Client: My target is a DUF1993 domain-containing protein from Pseudomonadota: MFPLIRQVQVAADFAKSVSARLVGIEVPVYEDNEQTFADLQARISKTLLFIESLAPKQFEGSGTREIVLRPGTPKEKKLLGHNYLTNYGLPQFFFHVTTAYAILRPNGLGVGKGDFMGTF

My starting nanobody is: QVQLVQSGGGLVQAGGSLRLSCAASVRDADILIMGWYRQAPGKQRELVADINNKGRTVYADSGKGRFTISRDNAKNTVYLQMNRLKPEDTAVYYCHATISSPRLSEAWGQGTQVTVSS

Structure prediction before any mutation:
């Protein structure tokens, strides 16, 4: 199992890459050099800046856009955007978010299912 | 290519204020994020503040509460208001932009010296 730092890095990267691919632009690259909680918070903030900068209109037609993963390699995979989002991108994101919660709870943090789900 | 042209900067006494400006020359580009970085002699370039096209901001701890980033999307211009300047704020300040059109790219301004005397 990856350490907590890696879970947060990978979760943020899926949020970033899913958003970029669905709008049809290159995925920005962020180096994996965090060492502190403050470094991880900065990565999350930078990721939110990028995702929020994308206009909702740019996502129109994304459901039928061809997403190519690992192009030109033996592990290349082509998905339509709706399958990419629902069967790959969101599941990967939530897997790593949930794993981060699983690491944090036994270490005495008062986080639970309600914190994961937010306000509804 | 997007070019970033900076203005402002100079010498100021500690406790003083400066305002930096940076205008982008734009040709069919969506500028997603604009911001300011700084580099003191012998140090790595570090973030000062970022602002996206929706007005969300991020500030480095070093200038938090003293610096304010703002952006005029119609003019593709970003500003940094620096108040209560300290000698440790002395550095070359660089404007930065992330552009999504025609492709994802970065642009950097030429740099401007800010010197804060005690």
């Amino acid at each position: 199992m990856f350490p907590l730092i890696r879970q947060v890095q990978v979760a943020a990267d899926f949020a970033k890459s899913v958003s970029a691919r669905l709008v049809g632009i290159e995925v920005p690259v962020y180096e994996d050099n965090e060492q502190t909680f403050a470094d991880l918070q900065a990565r999350i903030s930078k990721t939110l800046l990028f995702i929020e900068s994308l206009a909702p209109k740019q996502f129109e037609g994304s459901g039928t856009r061809e997403i190519v993963l690992r192009p030109g390699t033996p592990k290349e995979k082509k998905l339509l955007g709706h399958n990419y989002l629902t069967n790959y991108g969101l599941p990967q994101f939530f897997f790593h978010v949930t794993t981060a919660y699983a690491i944090l709870r036994p270490n005495g943090l008062g986080v639970g299912k309600g914190d994961f789900m937010g306000t509804f | 290519q997007v070019q970033l042209v900076q203005s402002g900067g100079g010498l100021v006494q500690a406790g003083g204020s400066l305002r930096l400006s940076c205008a982008a020359s734009v040709r069919d580009a969506d500028i997603l994020i604009m911001g300011w970085y700084r580099q003191a002699p012998g140090k790595q370039r570090e973030l000062v503040a970022d602002i996206n096209n929706k007005g969300r901001t991020v500030y480095a701890d070093s200038g938090k509460g003293r610096f304010t980033i703002s952006r005029d999307n119609a003019k593709n211009t970003v500003y940094l208001q620096m108040n209560r300047l300290k000698p440790e704020d002395t550095a070359v300040y660089y404007c930065h932009a992330t552009i999504s059109s025609p492709r994802l790219s970065e642009a950097w301004g030429q740099g401007t010296q800010v010197t804060v005397s005690s």

How does it sit?

Consultant: The structures and binding outcomes here are all predictions, with no measurements behind them. Numbering runs sequentially along each chain. CDR1 and CDR2 cover a target helix around Leu49, Phe50 and Ser53, and binder Arg56 forms a salt bridge with target Glu52. CDR3 reaches a target loop at Glu26 and Pro28.

Client: Binder Ile33, in CDR1, rests on target Leu49 and Phe50. Could Ile33 to Pro cost some grip?

Consultant: Yes, the predicted grip loosens sharply, and no reliable pose emerges. Proline probably gives up hydrophobic contact and strains the backbone.

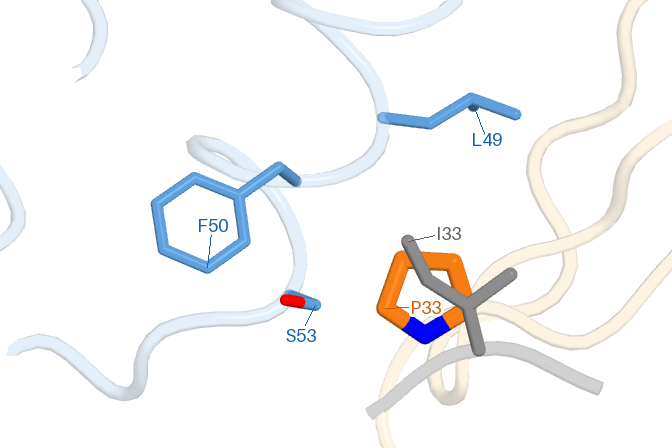
Ile33 to Pro, with the old side chain gray, the new one orange, and target Leu49, Phe50 and Ser53 blue. The close-ups each come from a single predicted structure, whose polar contacts are dashed; the text goes by what most predictions agree on, which may be fewer bonds.

Client: In CDR3, Ile99 has no steady partner, while Leu104 lies against target Glu26 and Pro28. Would Ile99 to Ala with Leu104 to Ser hurt binding?

Consultant: No, the pair is predicted to help, and becomes the baseline. Ala99 grazes target Ile25, and the backbones of binder Ser104 and Ser101 hydrogen-bond to target Glu26. Binder Tyr37 also bonds to target Lys46, and binder Thr98 meets target Phe50. Smaller side chains may let CDR3 settle closer, though neither mutation can be credited alone.

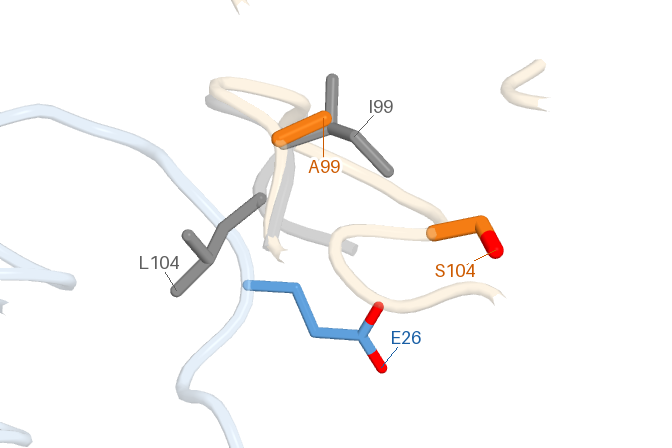
Leu104 to Ser and Ile99 to Ala by target Glu26, with the old binder laid onto the new pose.

Client: Should I prioritize Thr98 to Ile, at that CDR3 contact with target Phe50?

Consultant: Yes, predicted binding rises, making this the baseline. Ile98 touches both target Pro28 and Phe50, so a branched hydrocarbon seems to suit this nonpolar patch better than a hydroxyl does.

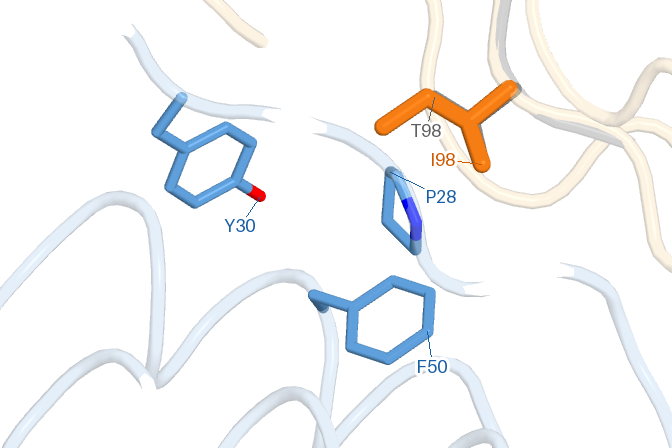
Thr98 to Ile near target Pro28, Tyr30 and Phe50.

Client: In CDR2, Thr57 grazes target Leu49, and Val58 covers target Ser45 and Leu49. Does binding rise after Thr57 to Leu with Val58 to Trp?

Consultant: No, it is predicted to fall. Leu57 stays peripheral, while Trp58 trades target Leu49 for Ala42. The indole may be too bulky for valine's place, but this round doesn't separate the mutations.

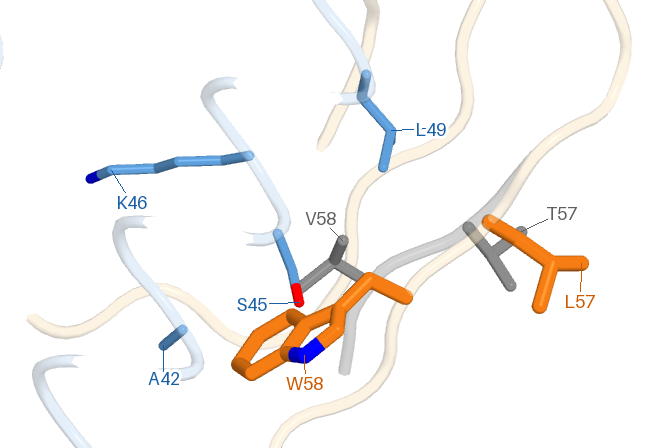
Val58 to Trp and Thr57 to Leu near target Ala42, Ser45, Lys46 and Leu49.

Client: Binder Ser104 bonds through its backbone to target Glu26. Could Ser104 to Gly loosen the grip?

Consultant: No, the modelled grip stays about as before, so the baseline keeps serine. Glycine makes the same bond, suggesting the side chain is dispensable.

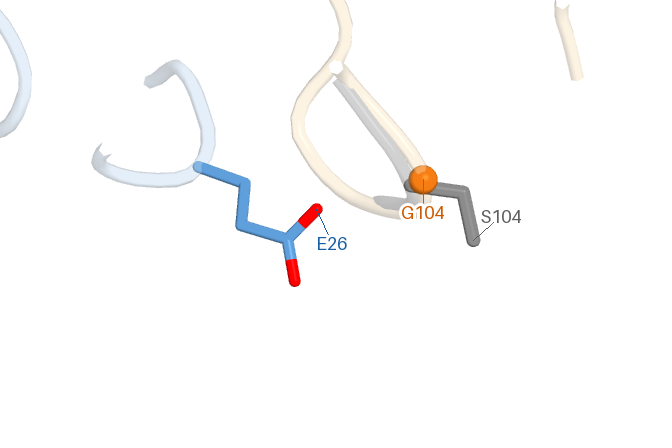
Ser104 to Gly beside target Glu26.

Client: Binder Ser101 pairs backbones with target Glu26, which binder Arg103 only brushes. Would Ser101 to Ala with Arg103 to Lys hurt?

Consultant: No real effect is predicted. Both contacts persist, probably because neither needs a particular side chain. Binder Ser100 gains a bond to target Gln58, while binder Ser105 loses its packing against target Glu26.

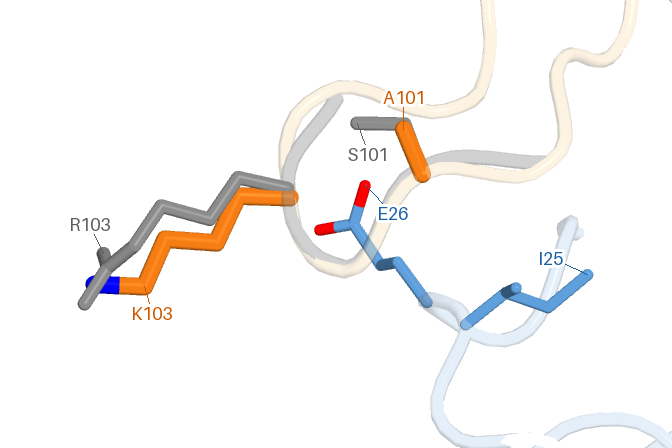
Ser101 to Ala and Arg103 to Lys near target Ile25 and Glu26.

Client: Binder Ile98 spans target Pro28 and Phe50, and binder Arg103 skims target Glu26. Should I prioritize Ile98 to Glu with Arg103 to Ser?

Consultant: No, predicted binding falls steeply. Glu98 loses target Phe50, and binder Ser105 and Glu106 lose loop contacts, despite a new salt bridge from binder Asp50 to target Lys46. Ser103 remains marginal. Charge on a nonpolar patch is a plausible cause, though it isn't isolated here.

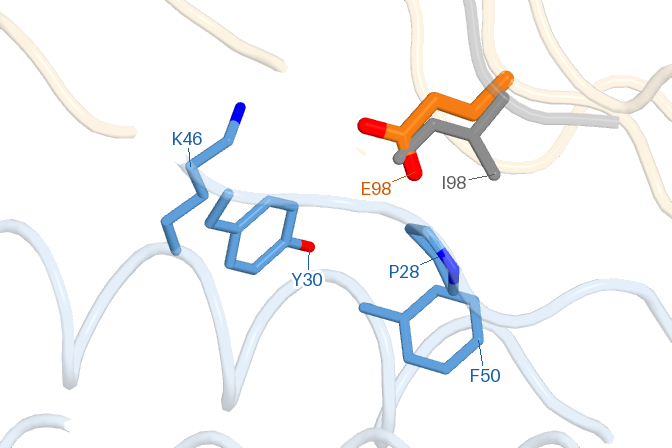
Ile98 to Glu near target Pro28, Tyr30, Lys46 and Phe50.

Client: Binder Ser105 lies against target Glu26 with hydrogen bonds, while binder Glu106 touches target Pro28 and bonds to target Val29's backbone. Does binding rise after Ser105 to Val with Glu106 to Met?

Consultant: No, computed binding stays flat. Val105 keeps its backbone bond and adds target Pro28, and Met106 covers target Pro28 and Val29. Extra nonpolar contact may offset the lost side-chain hydrogen bonds.

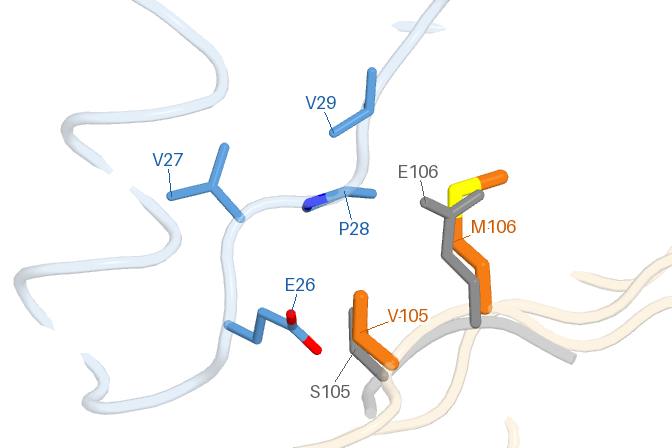
Ser105 to Val and Glu106 to Met along target Glu26 through Val29.

Client: Binder Val58 sits on target Ser45 and Leu49, and binder Ser105 holds target Glu26. Could Val58 to Ile with Ser105 to Ile cost grip?

Consultant: Yes, the predicted grip loosens. Ile58 adds target Lys46, but Ile105 loses the hydrogen bonds, and binder Ile98 leaves target Pro28 and Phe50. CDR3 seems displaced, though either mutation could contribute.

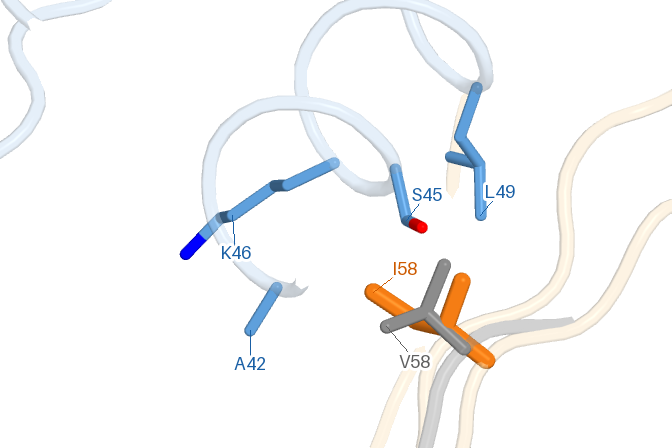
Val58 to Ile near target Ala42, Ser45, Lys46 and Leu49.

Client: Binder Thr57 hardly reaches target Leu49, and binder Ser104's backbone bonds to target Glu26. Would Thr57 to Ile with Ser104 to Tyr hurt?

Consultant: Yes, it's predicted to hurt badly. Tyrosine might crowd the loop, but there is no dependable pose whose contacts could explain it.

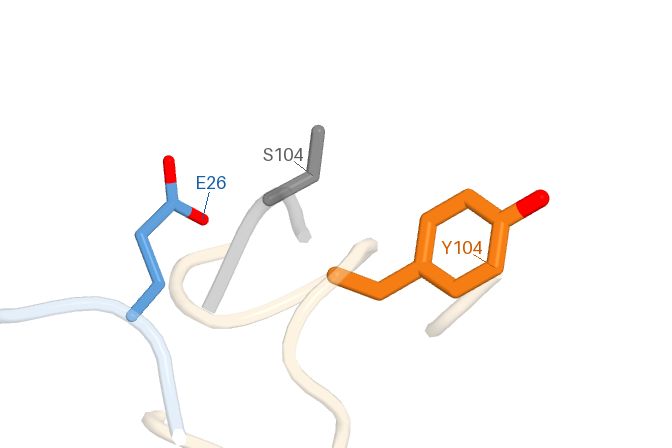
Ser104 to Tyr with target Glu26.

Client: Should I prioritize Arg103 to His, where the binder just brushes target Glu26?

Consultant: There's no particular reason to, as predicted binding is essentially unchanged. Histidine makes equally faint contact, which fits a position at the interface's edge.

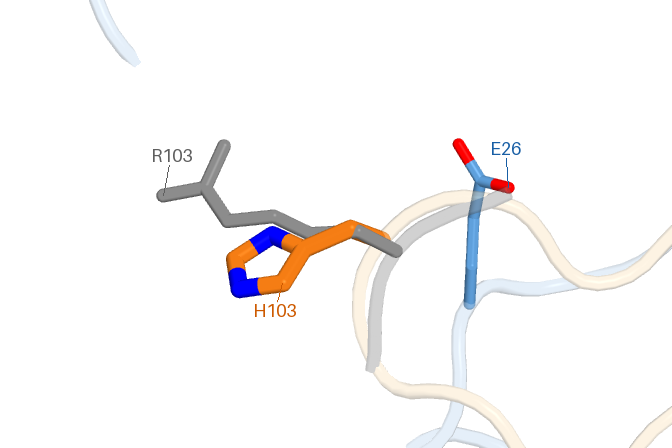
Arg103 to His beside target Glu26.

Client: Binder Ile98 nestles against target Pro28 and Phe50. Does binding rise after Ile98 to Leu?

Consultant: No, computed binding falls. Leucine keeps both partners, but binder Ser105 and Glu106 lose contacts with target Glu26 and Pro28, respectively. Isoleucine's branching near the backbone may help position the rest of CDR3.

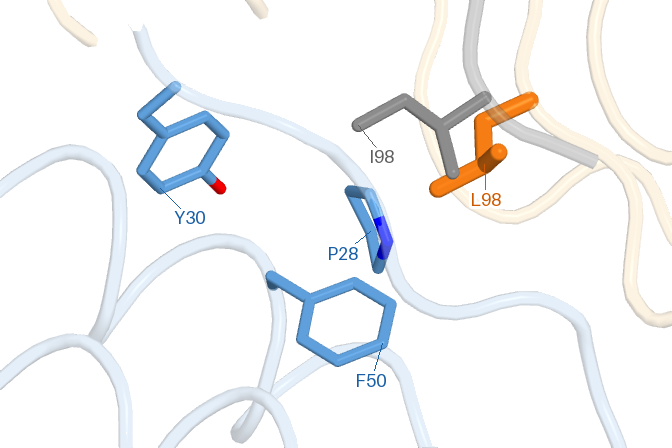
Ile98 to Leu near target Pro28, Tyr30 and Phe50.

Client: Ile51, in CDR2, scarcely meets target Leu49. Could Ile51 to Val weaken the grip?

Consultant: No, the expected grip stays as before. Valine's contact is just as light, so the missing carbon probably contributes little.

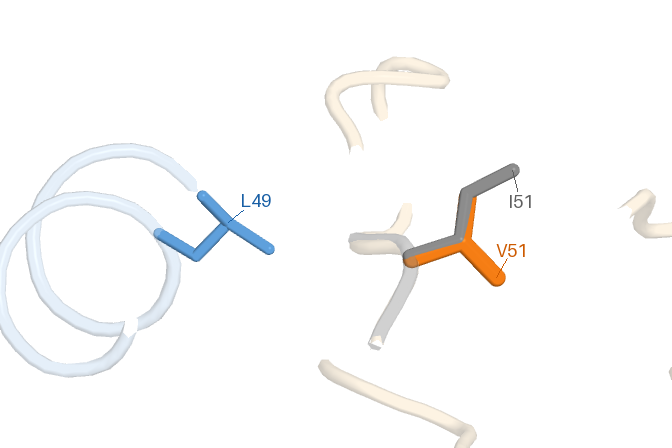
Ile51 to Val near target Leu49.

Client: Asn52, in CDR2, touches target Leu49 and bonds to its backbone, while binder Ser105 bonds to target Glu26. Would Asn52 to Tyr with Ser105 to Tyr hurt?

Consultant: Yes, it's predicted to hurt greatly, leaving no trustworthy pose. Large rings probably fit poorly where short polar groups make close bonds, but either mutation could be responsible.

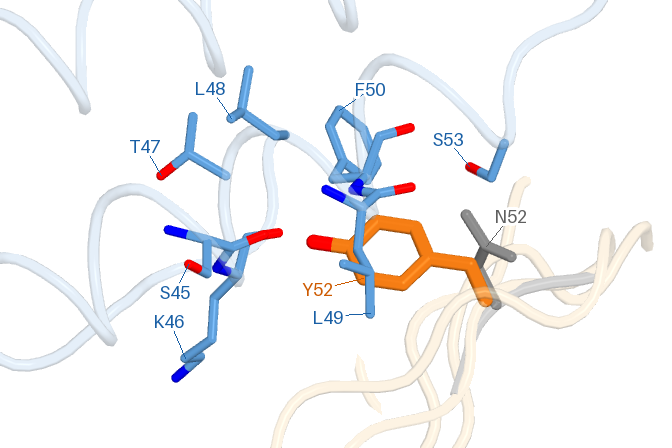
Asn52 to Tyr near target Ser45 through Phe50 and Ser53, with the variant laid onto the earlier pose.

Client: Binder Ser104 bonds to target Glu26, and binder Glu106 contacts target Pro28 and Val29's backbone. Should I prioritize Ser104 to Gly with Glu106 to Gln?

Consultant: Yes, predicted binding rises, and both enter the baseline. The hydrogen bonds survive, and Gln106 adds packing against target Val29. In the framework, Gln44 meets target Asn33, and Arg45 forms a salt bridge with target Glu31. Since the glycine alone is neutral, glutamine likely drives the gain, perhaps with glycine's help. Removing a negative charge may ease the approach to this acidic loop.

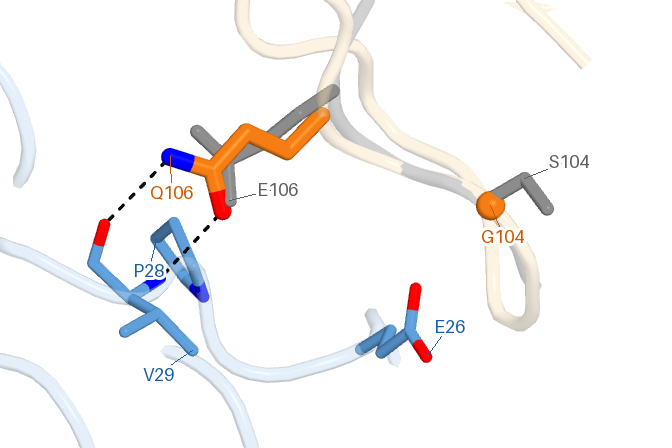
Glu106 to Gln and Ser104 to Gly near target Glu26, Pro28 and Val29.

Client: Does binding rise after Ile98 to Tyr, where the binder covers target Pro28 and Phe50?

Consultant: No, it is predicted to fall a long way. Tyr98 keeps target Pro28 but loses Phe50. Binder Ser101 releases target Glu26, and the framework leaves target Asn33. The ring is probably too large for this space.

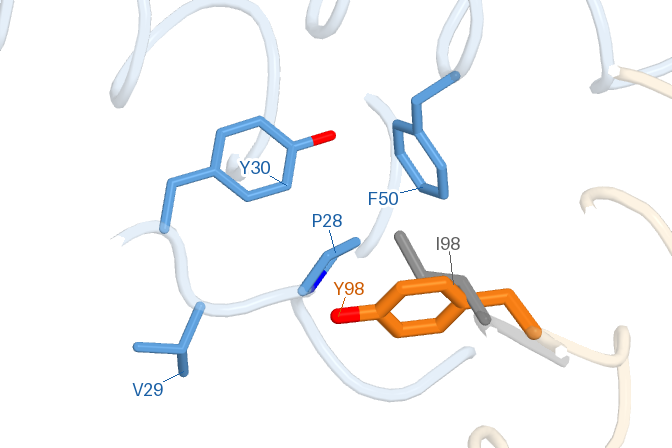
Ile98 to Tyr near target Pro28, Val29, Tyr30 and Phe50.

Client: Binder Ser105 bonds to target Glu26 through both backbone and side chain. Could Ser105 to Asp cost grip?

Consultant: Yes, the modelled grip loosens. Asp105 still bonds to target Glu26's backbone, but loses the bond from its own backbone and brings two negative charges close, which likely repel.

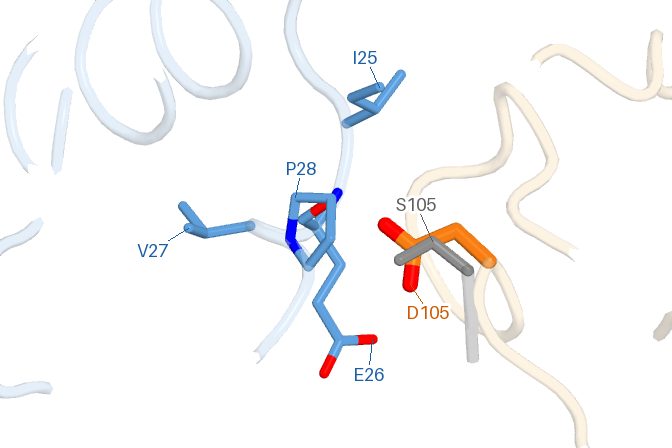
Ser105 to Asp along target Ile25 through Pro28.

Client: Lys54, in CDR2, bonds to target Glu52's backbone. Would Lys54 to Ser hurt?

Consultant: No, little effect is expected. Ser54 has no lasting contact, and binder Asn52 loses its bond to target Glu52. These bonds may be worth little because water can replace them.

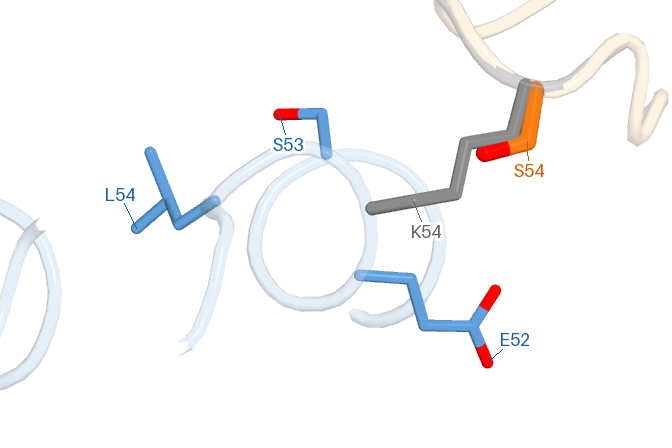
Lys54 to Ser near target Glu52, Ser53 and Leu54.

Client: Which design comes out best overall?

Consultant: The baseline carrying Thr98 to Ile, Ile99 to Ala, Leu104 to Gly and Glu106 to Gln. It is predicted to bind far better than the start, with a confidently modelled interface: QVQLVQSGGGLVQAGGSLRLSCAASVRDADILIMGWYRQAPGKQRELVADINNKGRTVYADSGKGRFTISRDNAKNTVYLQMNRLKPEDTAVYYCHAIASSPRGSQAWGQGTQVTVSS

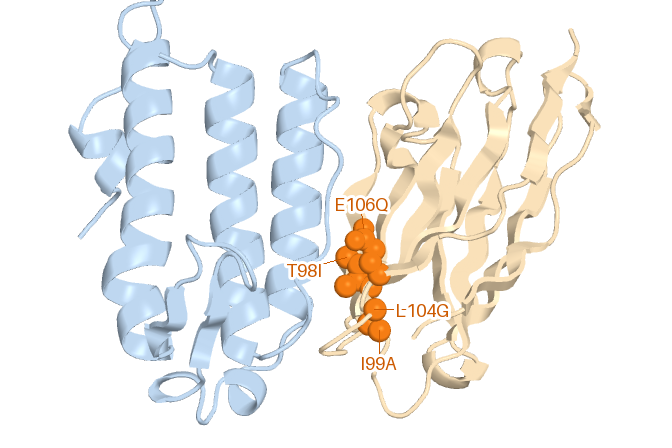
The final complex, with the target pale blue, the binder pale orange and side chains that differ from the start as orange spheres.

Client: What does this target want from a binder?

Consultant: The predictions favor holding its helix and neighboring loop together. On the helix, they favor keeping binder Ile33 and Val58 as compact hydrophobic cover for target Leu49, with binder Tyr37, Asn52, Asn53 and Arg56 supplying polar contacts. Binder position 98 links target Phe50 to Pro28 and prefers isoleucine over threonine, leucine or tyrosine.

Along the target loop, they favor small binder residues at 99 and 104, backbone hydrogen bonds to target Glu26, a compact uncharged residue at 105, and glutamine at 106. Binder positions 51, 54, 101 and 103 tolerate some change. The predictions argue against proline at 33 and negative charge at 105, and, less certainly because those mutations come in pairs, against charge at 98 and large rings at 52, 58, 104 or 105.